# Tuning a nanobody against a DUF3499 family protein

The surface this nanobody covered, on a DUF3499 family protein from Actinomycetota, was a largely hydrophobic patch of strand, helix and loop residues, with a few charged side chains among them.

Target sequence: MAPNCYRCGKTASAWMAIDYQNRRVWLWDINITAPHEVLSALCRHHADHLAPPIKWTLFDRRNVTEMFQSDKESGAA

Starting nanobody: QVQLQESGGGLVQPGGSLRLSCSASGSNVSILELGWYRQALGKQRELVANIASNGRTNYIDSVKGRFTISRDNAKNMVYLQMNSLKPEDTAVYFCNALAIDLDGDSRVEEYWGQGTQVTVSS

Structure prediction before any mutation:
Amino acid sequence: MAPNCYRCGKTASAWMAIDYQNRRVWLWDINITAPHEVLSALCRHHADHLAPPIKWTLFDRRNVTEMFQSDKESGAA
Amino acid sequence: QVQLQESGGGLVQPGGSLRLSCSASGSNVSILELGWYRQALGKQRELVANIASNGRTNYIDSVKGRFTISRDNAKNMVYLQMNSLKPEDTAVYFCNALAIDLDGDSRVEEYWGQGTQVTVSS
Repeated sequence: MAPNCYRCGKTASAWMAIDYQNRRVWLWDINITAPHEVLSALCRHHADHLAPPIKWTLFDRRNVTEMFQSDKESGAA
Repeated sequence: QVQLQESGGGLVQPGGSLRLSCSASGSNVSILELGWYRQALGKQRELVANIASNGRTNYIDSVKGRFTISRDNAKNMVYLQMNSLKPEDTAVYFCNALAIDLDGDSRVEEYWGQGTQVTVSS
């Protein structure tokens, strides 16, 4: 069952997470298991327009394709 | 805009309990998270606990098992039940809110209360 955007009720495409200790707001794709304990669901529109509080940082990790590969610094062939 | 008012601070003996309350009021806002911070004399303000709109909670290690954060969404209240208090818990406790205007932009705004003193005397 897909979550709905907490702001508008449309189908969510992102998770928002609040990191109070480090004053960071994170965005993750909805289908990724986010490493944060507190999540709010957002549709694409509200995620795209999200701004963090003043002096906080937004880390937007949506649409990041991360393939596990050998460490490039080790010169893996 | 959100307005925060704390209450419930005071003087208590070690091992005692206090319950802090914070009322959050505002029109046309969605409150995302509510939290409690504390600031001891000469130290930086630090997070104590926070609670999301869905009820998910988080605590710093030094208060786990002793403090409980809760919220009443119908009354726009957040509470911090503090049990087994220690002198190290002495601080000014601040209510904090993260909210977004329903009719405005998508900026998450941070709001602070004025603080309430908690003193645990040995």

All structures and changes in binding described here came from computation, not experiment. Numbering is sequential along each chain, with no antibody scheme, and residues belong to the binder unless assigned to the target.

At the start, CDR1 lay against target Tyr6, Met16 and Ile18, while several side chains surrounded target Tyr20. CDR3 reached from target Arg7, along the backbone of target Ala51, to target Arg23 and Trp56.

## Step 1: S30D

If the binder took S30D, its complex was predicted to form more readily. In CDR1, Ser30 had only grazed target Tyr6, whereas Asp30 packed against it, perhaps helped by its extra reach. The swap entered the parent sequence, meaning the best design so far.

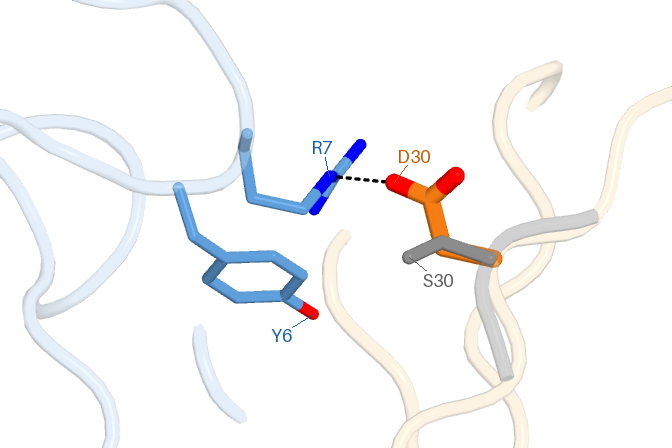
S30D beside target Tyr6 and Arg7, with the old side chain gray, the new one orange and the target residues blue. Dashes in these pictures mark polar contacts in a single prediction; only those that persist from model to model count as bonds in the text.

## Step 2: N58K, V108I and E110Y

With N58K, V108I and E110Y applied, predicted binding was reduced. No reliable pose emerged. In CDR2, Asn58 had lacked a steady contact, while in CDR3, Val108 had engaged target Ala51 and Pro53. Glu110 had formed a salt bridge with target Arg23, which tyrosine cannot reproduce, making that swap a plausible but unproven culprit. None was kept.

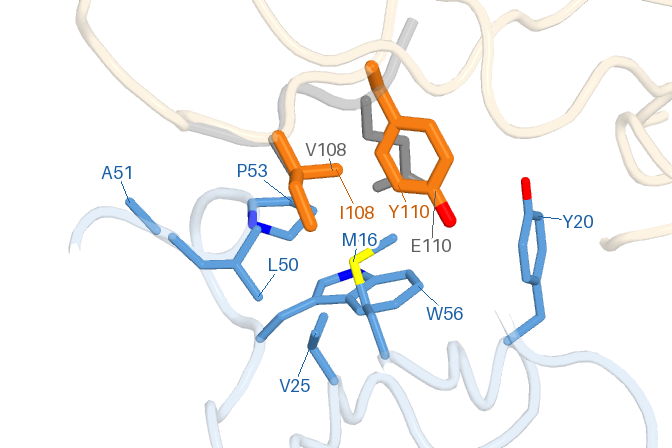
V108I and E110Y, with target residues including Tyr20, Ala51, Pro53 and Trp56.

## Step 3: L102F

Against the target, the L102F variant was predicted to outperform the parent sequence. In CDR3, Leu102 had hardly reached target Arg7, but Phe102 rested against it, possibly because aromatic rings pair well with arginine's flat, charged end. The swap was kept, although Asp30 lost its packing with target Tyr6.

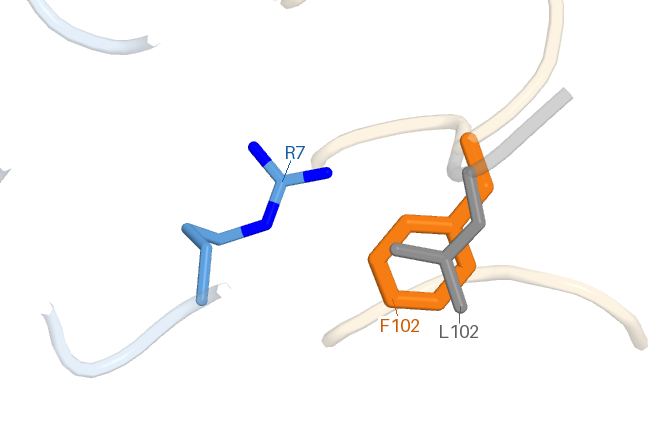
L102F next to target Arg7.

## Step 4: L32W and V108T

Computation gave weaker binding for L32W with V108T. Leu32 in CDR1 had touched target Met16, and the bulkier Trp32 added target Tyr6, Ile18 and Ser40. However, the pose shifted: Thr108 traded valine's contacts with target Ala51 and Pro53 for a backbone bond to target Ile54, and Arg56 lost a salt bridge with target Glu37. The rearrangement may have cost more than the extra packing returned. Both swaps were dropped.

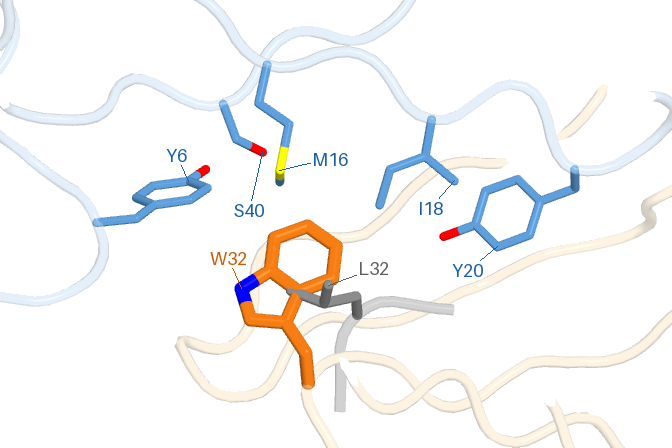
L32W among target Tyr6, Met16, Ile18, Tyr20 and Ser40.

## Step 5: N96M, I100G and F102M

Under N96M, I100G and F102M, all in CDR3, predicted affinity fell sharply. Asn96 had hydrogen-bonded to target Tyr20, and Ile100 and Phe102 had leaned on target Arg7. The variant could not be placed reliably, though losing an amide, a branched side chain and a ring together probably stripped away useful contacts. The parent sequence stood.

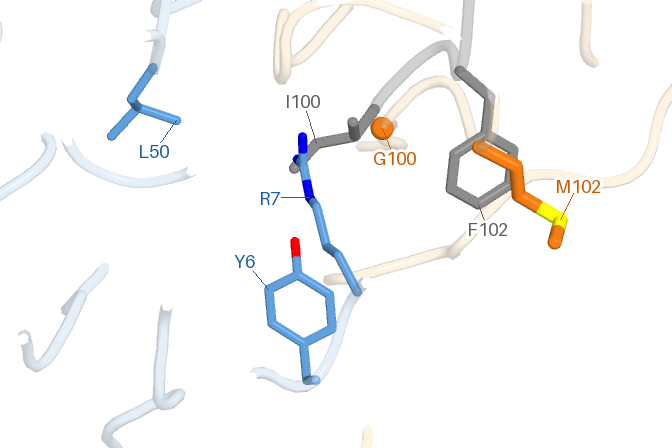
F102M and I100G with target Tyr6, Arg7 and Leu50.

## Step 6: G35D and F102E

The modelled outcome of G35D and F102E was a loss in binding strength. The nanobody adopted a different pose. Position 35 in CDR1 went from brushing target Tyr20 to brushing target Phe59, and position 102 left target Arg7 for a salt bridge with target Lys72. That new charge pair apparently did not make up for the old arrangement, and neither swap stayed.

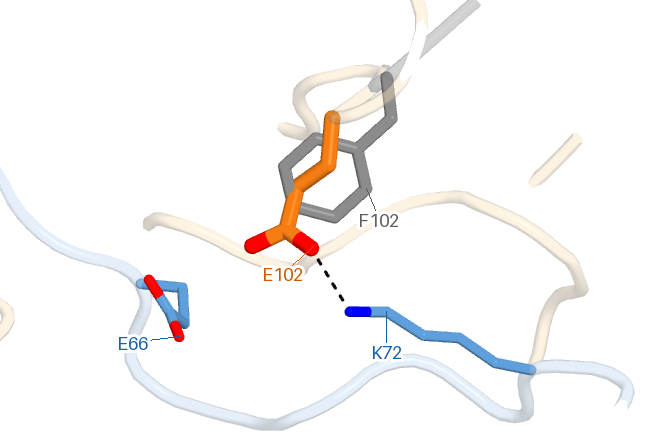
F102E with target Glu66 and Lys72, the old binder laid onto the new pose.

## Step 7: R56H and L98M

If the binder took R56H and L98M, its complex was expected to form less readily. In CDR2, Arg56 had formed a salt bridge with target Glu37 and packed against target Val38, whereas the shorter, mostly neutral histidine only skimmed them. In CDR3, Met98 retained target Ile18 and Trp56 but lost target Tyr20, as did Glu33 and Leu47 in the shifted pose. Either swap could have been responsible, and both were discarded.

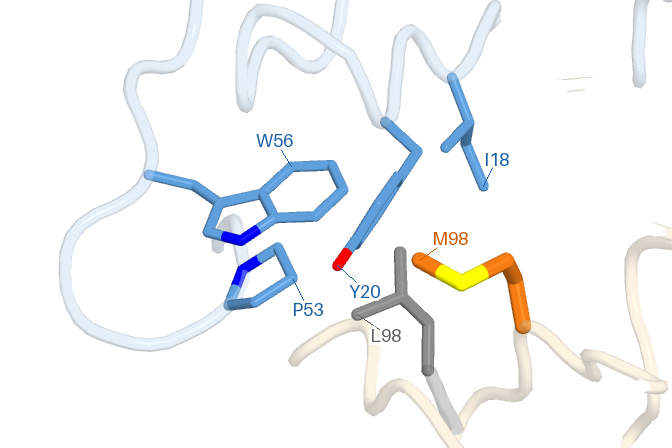
L98M with target Ile18, Tyr20, Pro53 and Trp56.

## Step 8: D101A and V108I

With D101A and V108I applied in CDR3, predicted binding was greatly enhanced. Ile108 preserved valine's backbone bond to target Ala51 and packing with target Pro53, and also reached target Val25 and Leu50. Asp101 had only marginal contact with target Arg7, and Ala101 had no steady partner. Fuller hydrophobic packing is an attractive explanation, but the two swaps were not separated. Both were carried forward.

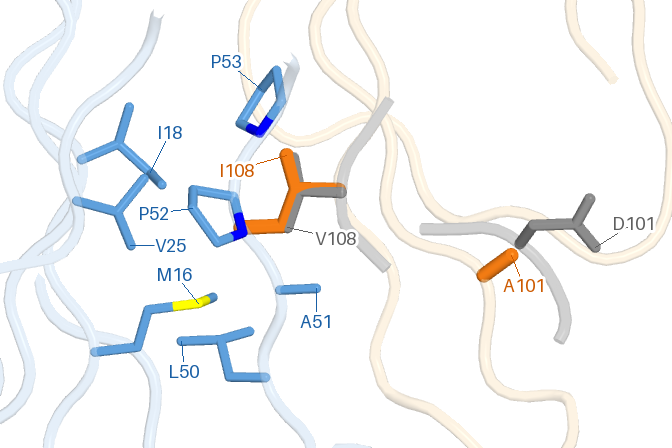
V108I and D101A, with target residues including Val25, Leu50, Ala51 and Pro53.

## Step 9: L98K and R107H

The variant with L98K and R107H performed far worse than the parent sequence in the prediction. Leu98 had sat against target Trp56, while Arg107, also in CDR3, scarcely met target Ala51. No trustworthy pose was found, so the cost of putting lysine's charge in a hydrophobic spot remains a guess. Neither swap was retained.

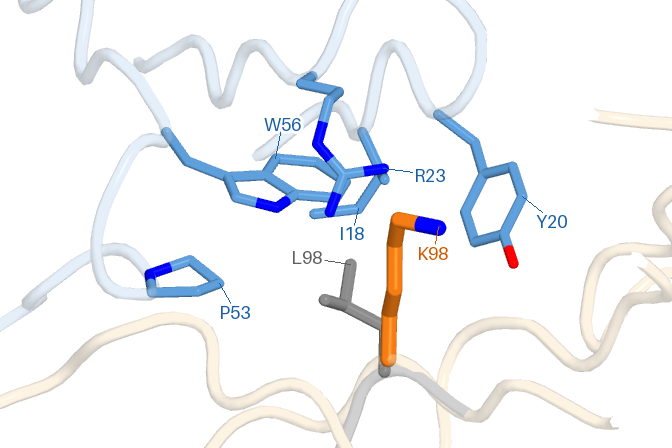
L98K near target Ile18, Tyr20, Arg23 and Trp56, the variant laid onto the earlier design's pose.

## Step 10: S106I

Weaker binding was computed for S106I. In CDR3, Ser106 had hydrogen-bonded through its side chain to the backbone of target His46, and through its backbone to target His49 and Ala51. Ile106 packed against target Arg7, Leu42, His46 and Leu50, but kept only the bond to target Ala51. Isoleucine's packing seemingly did not repay the lost bonds, so serine stayed.

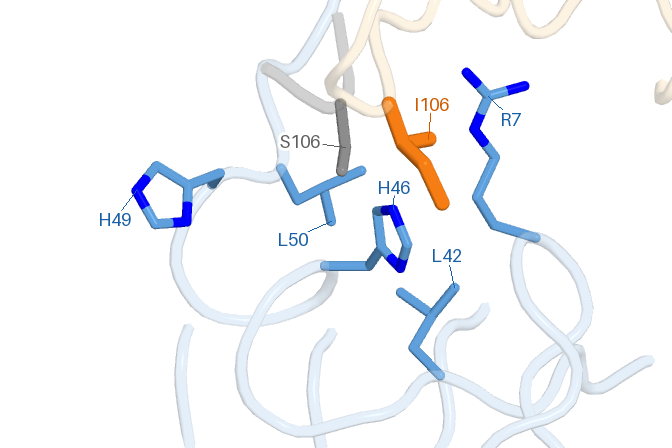
S106I among target Arg7, Leu42, His46, His49 and Leu50.

## Step 11: F102L

Under F102L, modelled affinity moved downward. By now Phe102 contacted target Tyr6, Arg7 and His46, while the restored leucine merely grazed target Arg7. This reversal agreed with step 3 in suggesting that the ring suited this surface, and phenylalanine remained.

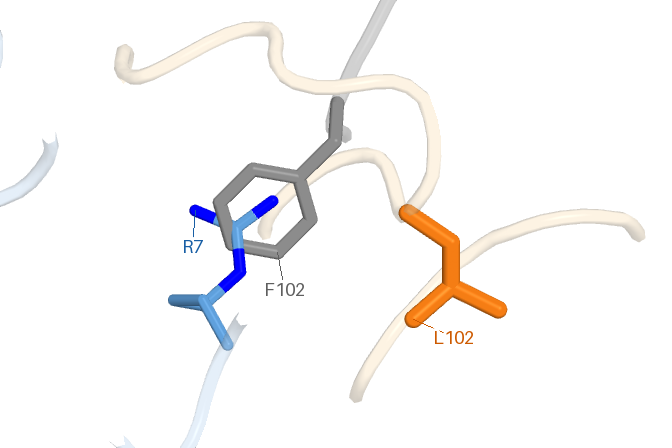
F102L beside target Arg7, the old binder laid onto the new pose.

## Step 12: L98Y, I108Q and E110M

The predicted outcome of L98Y, I108Q and E110M was a large loss of binding. The swaps enlarged the side chain against target Trp56, put a polar group where Ile108 had met target Val25, Leu50 and Pro53, and removed the charge paired with target Arg23. Any of these could have mattered, and there was no dependable pose to inspect. The parent sequence was unchanged.

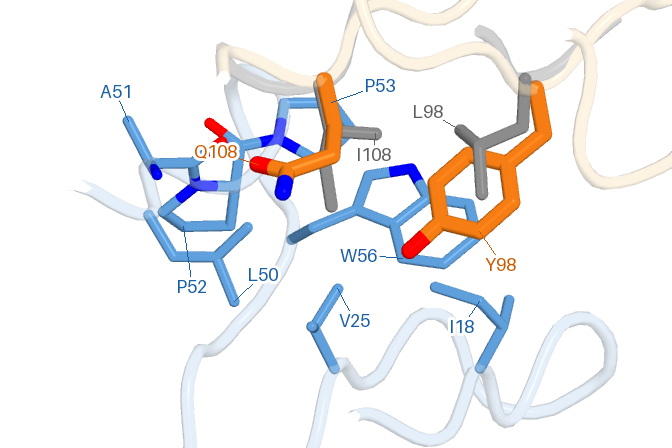
I108Q and L98Y near target Ile18, Val25, Leu50 and Trp56, the variant laid onto the earlier design's pose.

## Step 13: A97K, I100W and S106M

If the binder took A97K, I100W and S106M in CDR3, its complex was predicted to form more readily. Position 97 had no steady target contact before or after. Ile100 had touched target Met16, and Trp100 added target Tyr6 and Leu50. Met106 kept only the bond to target Ala51 from serine's set, but packed against target Arg7, Leu42, His46 and His49.

Flexible, unbranched methionine may have fitted where isoleucine had not, or tryptophan may have covered its cost. All three swaps were kept, although Phe102 lost contact with target Tyr6 and Arg7.

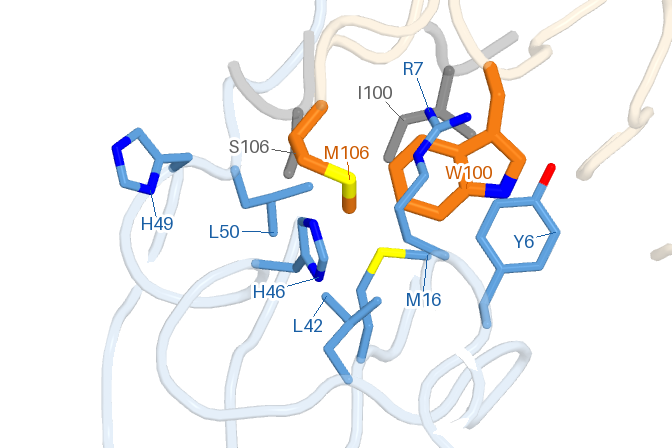
S106M and I100W, with target residues including Tyr6, Arg7, Met16, Leu42 and His46.

## Step 14: L32E

With L32E applied, expected binding was greatly reduced. Leu32 had nestled against target Met16, Ile18 and Leu39, whereas Glu32 held no steady contact. A carboxylate was presumably a poor match for these hydrophobic side chains, and the swap was dropped.

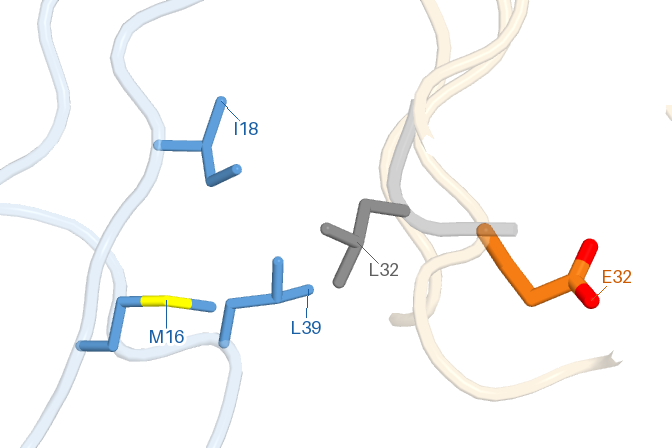
L32E with target Met16, Ile18 and Leu39.

## Step 15: S53H

The S53H variant was predicted to perform far worse than the parent sequence. In CDR2, Ser53 had lightly brushed target Leu39, and His53 packed against both it and target Tyr6. Meanwhile, Asp30 lost its hold on target Tyr6, and Leu32 lost target Met16. The larger ring may have displaced more valuable CDR1 contacts. Serine was retained.

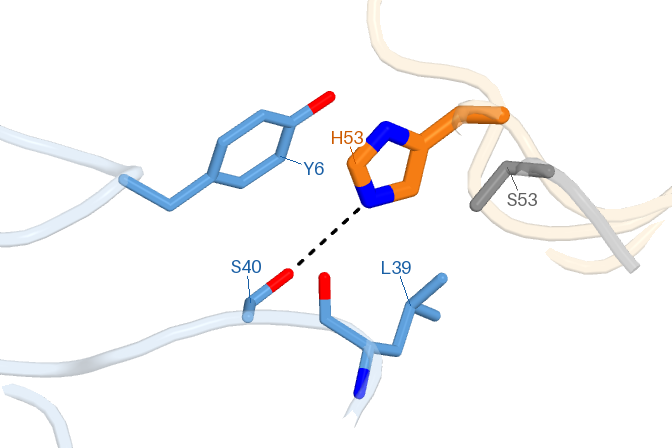
S53H with target Tyr6, Leu39 and Ser40.

## Step 16: L32M

For L32M, computed binding was weaker. Met32 kept leucine's contacts with target Ile18 and Leu39 but lost target Met16, and neighbouring Glu33 came away from target Ile18 and Leu39. Shape therefore seemed to matter here alongside hydrophobicity, and leucine stayed.

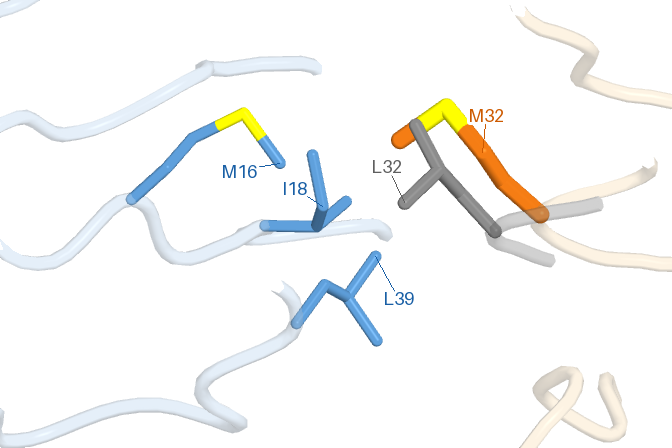
L32M with target Met16, Ile18 and Leu39.

## What this target wants from a binder

The best design came from step 13 and carried S30D, A97K, I100W, D101A, L102F, S106M and V108I. It was predicted to bind far better than the starting nanobody, with a confidently modelled interface.

Final sequence: QVQLQESGGGLVQPGGSLRLSCSASGSNVDILELGWYRQALGKQRELVANIASNGRTNYIDSVKGRFTISRDNAKNMVYLQMNSLKPEDTAVYFCNKLAWAFDGDMRIEEYWGQGTQVTVSS

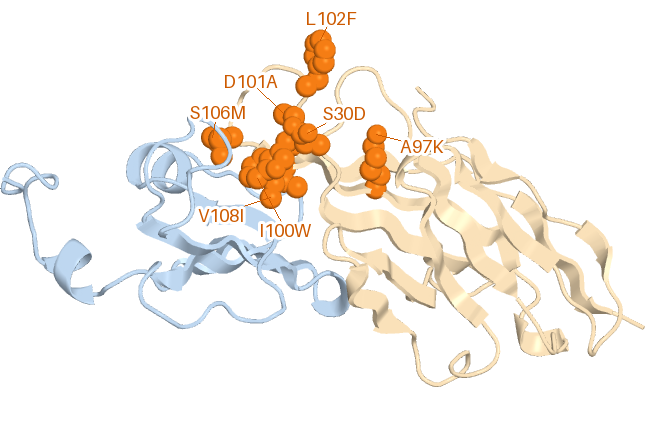
The whole final complex, with the target pale blue, the binder pale orange and side chains that differ from the start as orange spheres.

The predictions favored well-fitted hydrophobic side chains: Leu32 against target Met16, Ile18 and Leu39, Leu98 against target Ile18, Tyr20 and Trp56, and Ile108 against target Met16, Val25, Leu50 and Pro53. Trp100 and Met106 extended that packing, though they, like Ile108, were supported only in combinations. Single swaps supported aspartate at 30 and phenylalanine at 102.

The favored design also retained polar anchors, with Asn96 bonded to target Tyr20, Glu110 to target Arg23 and Trp56, and the backbone at 106 and 108 to target Ala51. The predictions argued against glutamate or methionine at 32, histidine at 53 and isoleucine at 106, and less directly against polar side chains at 108 or replacing Leu98 and Glu110. Added bulk tended to be disfavored when it came with a shifted pose or displaced the CDR1 contacts on the target's hydrophobic strands.